The target is Coenzyme Q-binding protein COQ10 START domain-containing protein, from Enterobacterales.

Target sequence: MSKKAQPTGAHKAHEVMLRRWITVGQPADRLYALWRDPATLPQVMRHFAEISVINDTEAEWHVEGPLKKSYRWRSRITDQQPGVVIAWESLEGADVPNEGMLQFRPAPGEWGTELTLTLRFNPPGGALGKKVTAFLDLFPKEQLSKALHRFKSLAETGEIPGLDGQPAGRHDSRKDEEA

Starting binder: MKKDYKELYKKAKTDEEYDALIKEIAEDIVFYDAEDLDFEAMAEVLKLISADSNKNVDRLYDHTLKYLDELTDEEVDEVRKKLAKVFKILKKLQ

Folding the sequences together gives this model.
């Protein structure tokens, strides 16, 4: 049986797009409210970005790339439909203009909510070498996936695994021997 | 050549080999037309790999990630539809 469905080389010339998705076992309205909570993004993105919430629709991002290169920009929400979509874009002056979108859909088979995170970089004159590298430094693919898994854990358990110190109470599970 | 996921499952022994089988299922979902896929066998094997179907759903989604940047919105919708067929069967097997 021959292979029939093949990816077609999907993105437009000179545009860079990153897309990640995950399922979370919570209703879309709850996940929307959690994502919009000003404490959430700073915590779930902490492994690669510092995020300072400025107001209800704006945040400042700080990402340190290779060779200690520092990127800072402000973002502003440009579309928000509770339980459906949140979209944002970088404000004027960003060295690497970018935009993002988080979409909420029912997960197939009643497995909760499917979240799809899309980030785009489409500069005037097209995306070229060093600018594409800078965009990929802002949004490392593995770190975006990790952020979504951290959000899932926060939503489903109330905790982000492997980032904080000890859970509340005693620290005796490390020793396996009879604690 | 059409894959026999149940035979592949029988040969797997370790969690790494189970993850590799989930990866193969994910890649077949990305690359093959729906009519060429055995969604029932995919779901049955996922249930055998772990009683925690949420973990298998996560691993399946994770193994599609490297291709999402290169797909059109329409191609992503087709992947979503194929995933839906597997997940609906998997839910019934719960």

All structures and mutation effects here come from computer predictions, not from measurements.

## Step 1: Position 87

What happens when p.Phe87Leu swaps a ring in the binder's fifth helix for a smaller, branched side chain?

Result: Predicted affinity rises, and this variant becomes the baseline, the design that further mutations build on. Like phenylalanine, leucine rests against target Pro108 and Trp111 and makes a backbone hydrogen bond to Trp111. These unchanged contacts do not explain the gain.

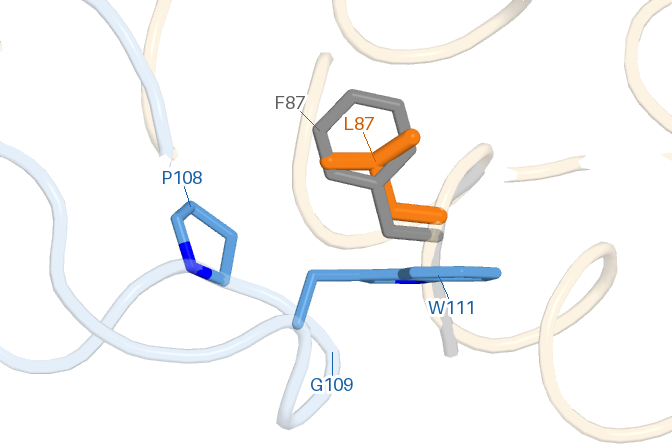
Binder p.Phe87Leu, with the old side chain in gray, the new one in orange, and target Pro108, Gly109 and Trp111 in blue. The close-ups each come from a single predicted structure, whose polar contacts are dashed; only those that persist from model to model count as bonds in the text.

## Step 2: Positions 65 and 84

How do two larger hydrophobic residues fare, p.Leu65Phe in helix 4 and p.Ala84Met in helix 5?

Result: The pair is predicted to diminish binding and is dropped. The new residues still touch target Arg20 and Pro108, respectively, and binder Tyr61 gains contact with target Ile22. However, binder positions 65 and 68 lose their backbone hydrogen bonds to target Arg20 and Arg19, perhaps because the added bulk nudges helix 4.

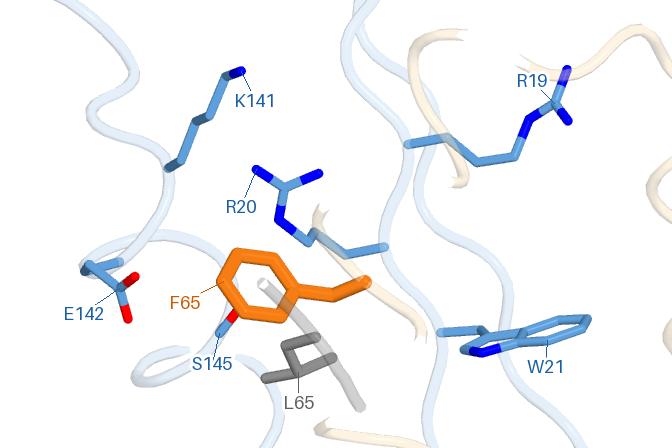
Binder p.Leu65Phe among target residues including Arg19, Arg20 and Trp21.

## Step 3: Positions 58 and 91

What comes of combining p.Asp58Asn in helix 4 with p.Lys91Arg in helix 5?

Result: Predicted affinity falls sharply, so the baseline stands. Asp58's salt bridge to target Lys152 becomes a hydrogen bond from neutral asparagine, while Arg91 touches target Trp111 and bonds to the Glu110 backbone. The binder shifts, losing contacts with target His149 and Arg19. The missing charge is a plausible cause, though neither mutation is tested alone.

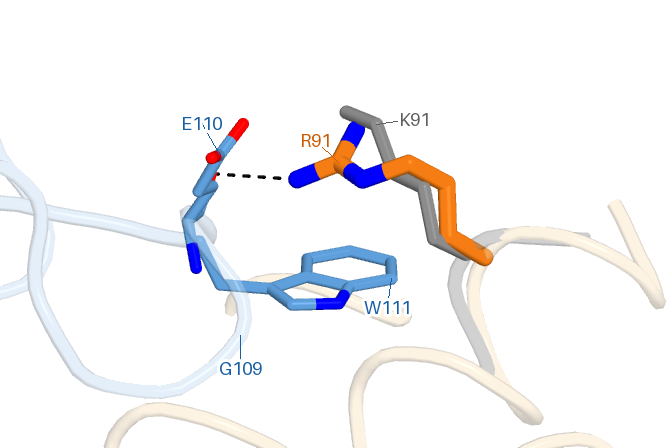
Binder p.Lys91Arg near target Gly109, Glu110 and Trp111, with the old binder overlaid on the new pose.

## Step 4: Positions 69 and 80

What if p.Asp69Tyr and p.Arg80Asn remove one charge each from helices 4 and 5?

Result: The variant is far inferior by the score and is discarded. Asp69 forms salt bridges with target Arg20 and Lys141, and Arg80 forms one with target Glu114. Without them the binder docks differently, with Tyr69 against target Leu128 and Asn80 beside target Val132, Thr133 and Ala134. Those charge pairs may help specify the original site.

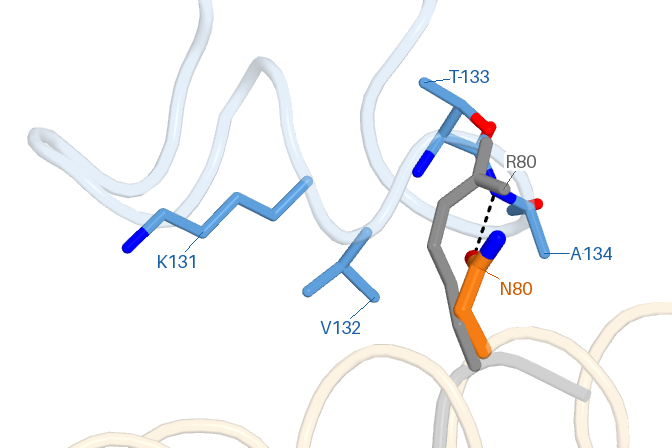
Binder p.Arg80Asn beside target Lys131 through Ala134, with the old binder overlaid on the new pose.

## Step 5: Position 73

Does it matter when p.Asp73Asn turns an acid in helix 5 into an amide?

Result: It is expected to hurt badly, and aspartate stays. Asp73 makes a salt bridge with target Arg19, whereas the variant cannot be placed reliably on the target. Since the two side chains are nearly the same size, the negative charge is probably what counts.

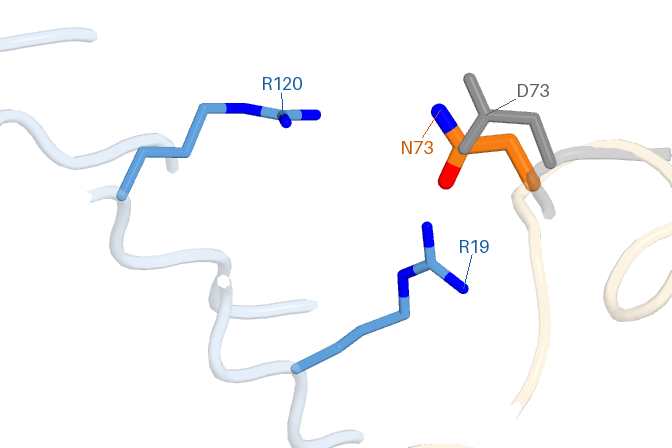
Binder p.Asp73Asn, superimposed on the baseline pose, with target Arg19 and Arg120.

## Step 6: Positions 71 and 77

How does the binder respond to p.Leu71Met, in the loop between helices 4 and 5, together with p.Asp77Glu in helix 5?

Result: The pair is predicted to boost binding, and both mutations join the baseline. Met71 keeps the backbone hydrogen bond to target Arg19 and adds contact with target Pro7, while Glu77 preserves the salt bridge to target Arg105. Elsewhere, binder Lys91 reaches target Gly109, binder Lys82 nears the like-charged target Lys4, and binder Leu65 loses its backbone bond to target Arg20. Longer, flexible side chains may reach their partners more easily, but the credit cannot be divided between them.

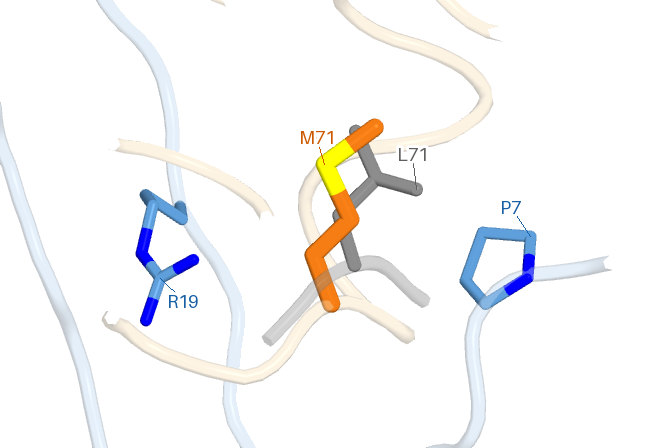
Binder p.Leu71Met with target Pro7 and Arg19.

## Step 7: Position 75

What does p.Glu75Pro do near the start of helix 5?

Result: Predicted affinity falls steeply, and the baseline keeps glutamate. Glu75 lies against target Pro7, but with proline no dependable binding arrangement emerges. Proline lacks the backbone hydrogen used in helical bonding, so it may distort a helix that carries much of the interface.

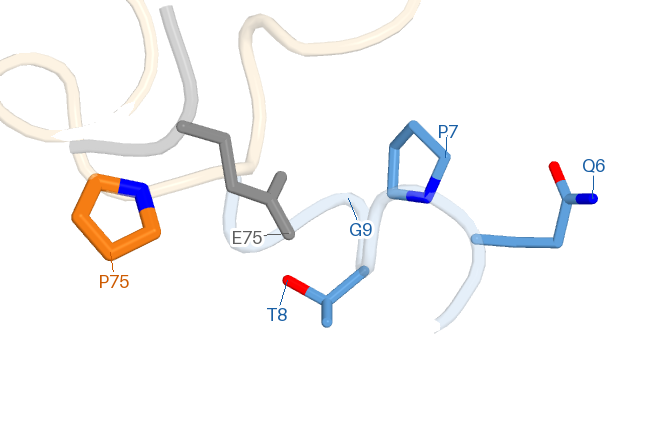
Binder p.Glu75Pro, superimposed on the baseline pose, beside target Gln6 through Gly9.

## Step 8: Position 72

What is the effect of trimming a methyl group from the binder's loop with p.Thr72Ser?

Result: Predicted binding is essentially unchanged, and threonine stays. Thr72 touches target Ala10, while serine only grazes target Gly9 and Arg19. The Ala10 contact therefore seems to contribute little.

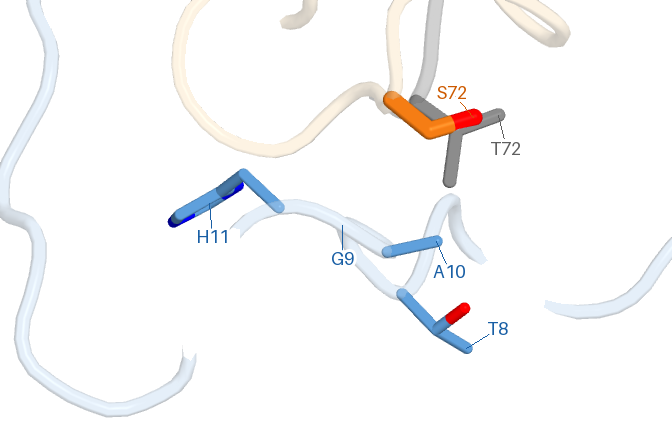
Binder p.Thr72Ser alongside target Thr8, Gly9, Ala10 and His11.

## Step 9: Position 69

How does p.Asp69Trp, which puts a large aromatic group near the end of helix 4, compare with the baseline?

Result: It is inferior by the score and is set aside. Tryptophan lies against target His11, Leu18 and Lys141, but gives up aspartate's salt bridges to target Arg20 and Lys141 and its hydrogen bond to the Arg19 backbone. Binder Met71 also loses its bond to Arg19. Packing apparently cannot replace this polar network.

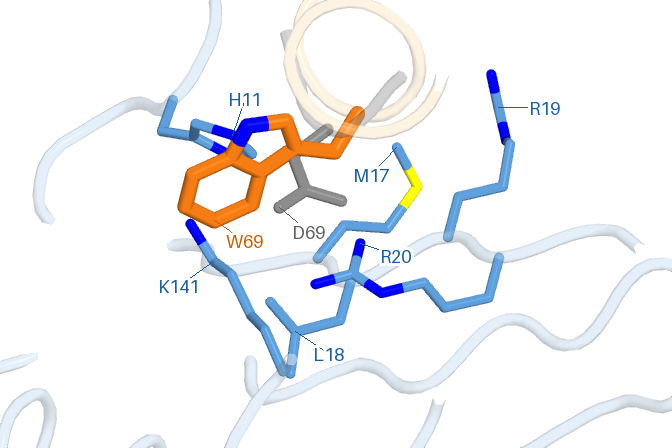
Binder p.Asp69Trp among target residues including His11, Leu18, Arg20 and Lys141.

## Step 10: Positions 31 and 91

What follows from p.Phe31Met in helix 2 plus p.Lys91Thr in helix 5?

Result: Predicted affinity holds about level, and neither is kept. Phe31 touches target Gln6 and Pro7 and shares a backbone hydrogen bond with target Lys4, whereas methionine only brushes this segment. Thr91 trades lysine's contacts along target Gly109 to Trp111 for hydrogen bonds to the Gly109 backbone and Trp111. Both mutations may be mild, or their effects may cancel.

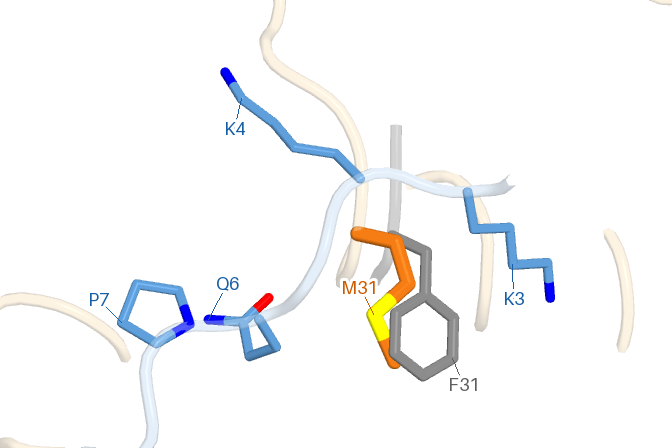
Binder p.Phe31Met with target Lys3, Lys4, Gln6 and Pro7.

## Step 11: Positions 32 and 53

Where do p.Tyr32Asp, in the loop after helix 2, and p.Ser53Val, in helix 4, leave the design?

Result: It roughly ties with the baseline by the score, and the baseline stays. Tyr32's packing against target Ser2 and Lys3 dwindles to a glancing contact, while valine, like serine, sits against target Trp111. Binder Lys91 loses its hydrogen bond to the target Glu110 backbone, with no evident net cost.

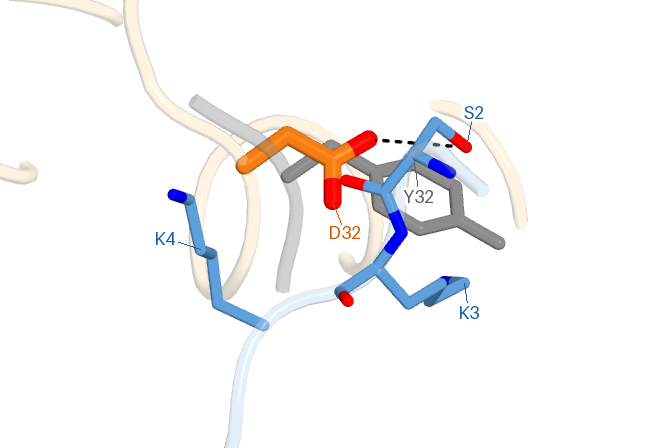
Binder p.Tyr32Asp near target Ser2, Lys3 and Lys4.

## Step 12: Position 91

What happens when p.Lys91Glu reverses a charge near the end of helix 5?

Result: The mutation is predicted to diminish binding greatly and is rejected. Lys91 lies along target Gly109, Glu110 and Trp111, but glutamate finds no lasting partner, and the binder sits differently. Because neutral threonine is tolerated in step 10, repulsion from target Glu110 is a likelier cause than simply losing the positive charge.

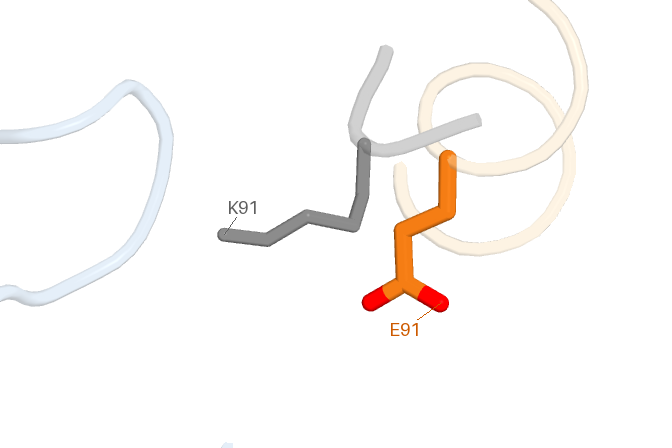
Binder p.Lys91Glu, with the old binder overlaid on the new pose and no target residue close enough to draw.

## Step 13: Positions 32 and 68

Do p.Tyr32Leu in the loop and p.Leu68Ile in helix 4 change the picture?

Result: Expected binding stays about the same, and neither is adopted. Leu32 loses tyrosine's hold on target Ser2 and Lys3. Ile68 no longer touches target Arg20, but keeps leucine's packing against target Arg19 and Trp21 and its backbone bond to Arg19, which may be all this position needs.

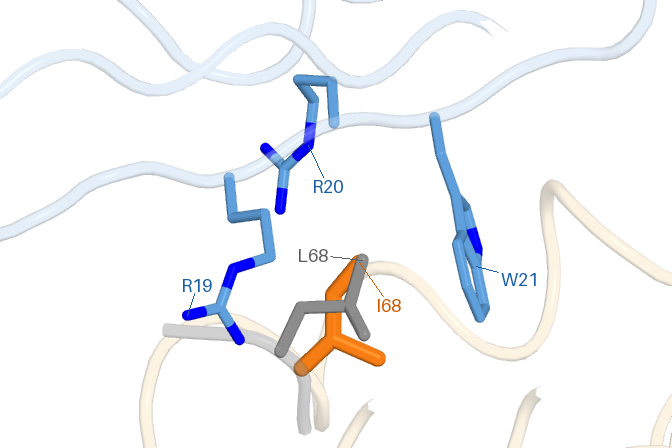
Binder p.Leu68Ile with target Arg19, Arg20 and Trp21.

## Step 14: Position 80

How does p.Arg80Trp play out in the middle of helix 5?

Result: It is expected to hurt severely, so arginine remains. Arg80 lies against target Trp21, Arg105 and Pro108, bonds to the Pro106 backbone and forms a salt bridge with Glu114. With tryptophan, the prediction settles on no trustworthy complex. A rigid, neutral ring probably cannot match arginine's reach and charged tip, a reading consistent with step 4.

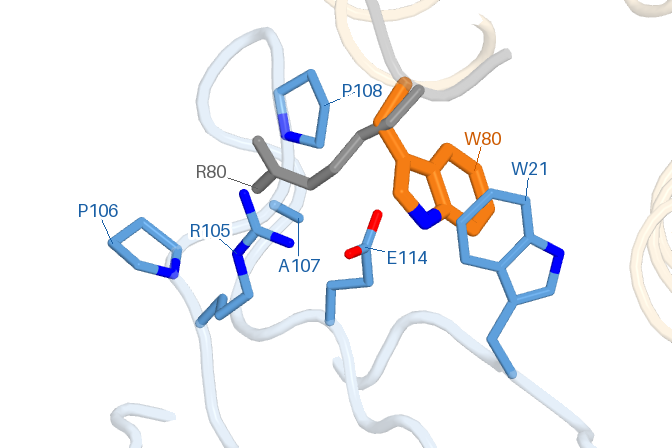
Binder p.Arg80Trp, superimposed on the baseline pose, with target Trp21, Arg105 through Pro108, and Glu114.

## Step 15: Position 32

What does p.Tyr32Asp do on its own?

Result: Predicted affinity hardly moves, and tyrosine stays. Packing against target Ser2 and Lys3 gives way to a faint contact with target Lys4. Together with steps 11 and 13, this suggests that binder position 32 matters little and that p.Ser53Val is also close to neutral.

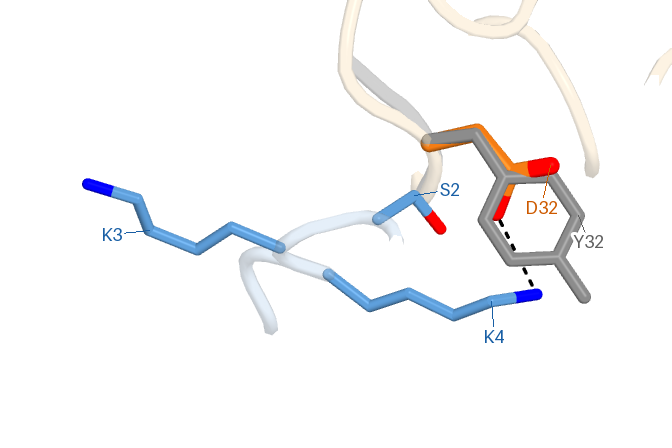
Binder p.Tyr32Asp beside target Ser2, Lys3 and Lys4.

## Step 16: Position 69

How does a branched hydrophobic residue, p.Asp69Ile, fare in helix 4?

Result: Predicted affinity falls, and the mutation is dropped. Isoleucine touches target Leu18 and Lys141 but cannot form aspartate's salt bridges. Binder Leu68 and Met71 lose their backbone bonds to target Arg19, although binder Leu65 regains one to target Arg20. As with tryptophan, a neutral residue seems a poor match for this positive patch.

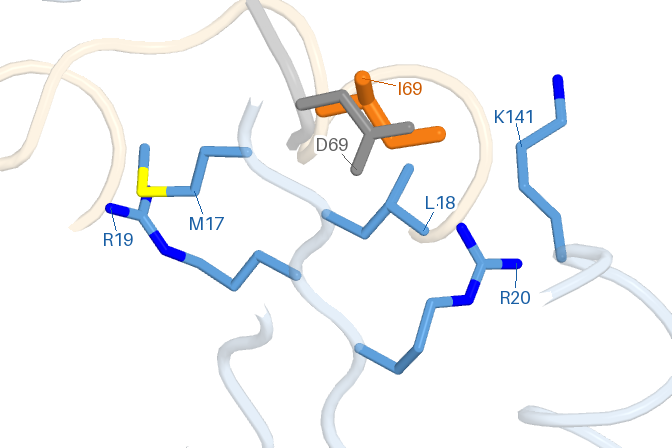
Binder p.Asp69Ile with target Met17 through Arg20 and Lys141.

## What the predictions favor

The best design is the baseline from step 6, carrying p.Leu71Met, p.Asp77Glu and p.Phe87Leu. It is far superior to the starting binder by the score, and its interface is predicted with confidence.

Final binder: MKKDYKELYKKAKTDEEYDALIKEIAEDIVFYDAEDLDFEAMAEVLKLISADSNKNVDRLYDHTLKYLDEMTDEEVEEVRKKLAKVLKILKKLQ

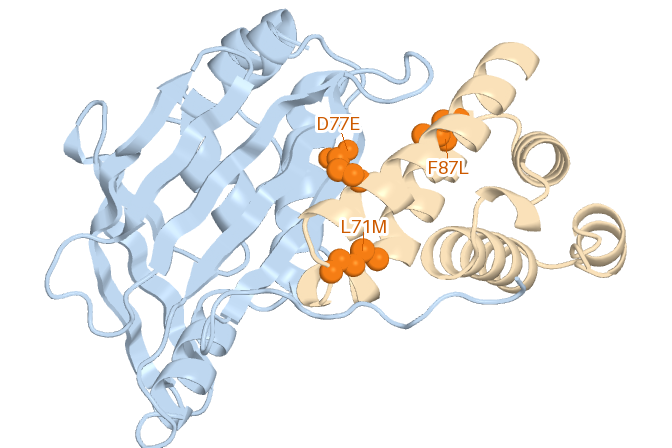
The final complex, with the target in pale blue, the binder in pale orange, and side chains that differ from the start as orange spheres.

The predictions favor a binder whose helices 4 and 5 cover two target tryptophans with mostly hydrophobic side chains. Binder Tyr61, Leu68, Val76, Val79 and Leu83 meet target Trp21, while binder Val57, Leu87 and Leu90 meet target Trp111. Leucine is preferred to phenylalanine at 87, and Met71 and Glu77 are favored as a pair.

Around that packing, they favor matched charges: binder Asp69 for target Arg20 and Lys141, binder Asp73 for target Arg19, binder Arg80 for target Glu114 and, less certainly, binder Asp58 for target Lys152. Binder positions 32, 53 and 72 appear forgiving. The predictions argue against neutralizing those matched charges, placing proline at 75 or an acid at 91, and enlarging positions 65 and 84 together.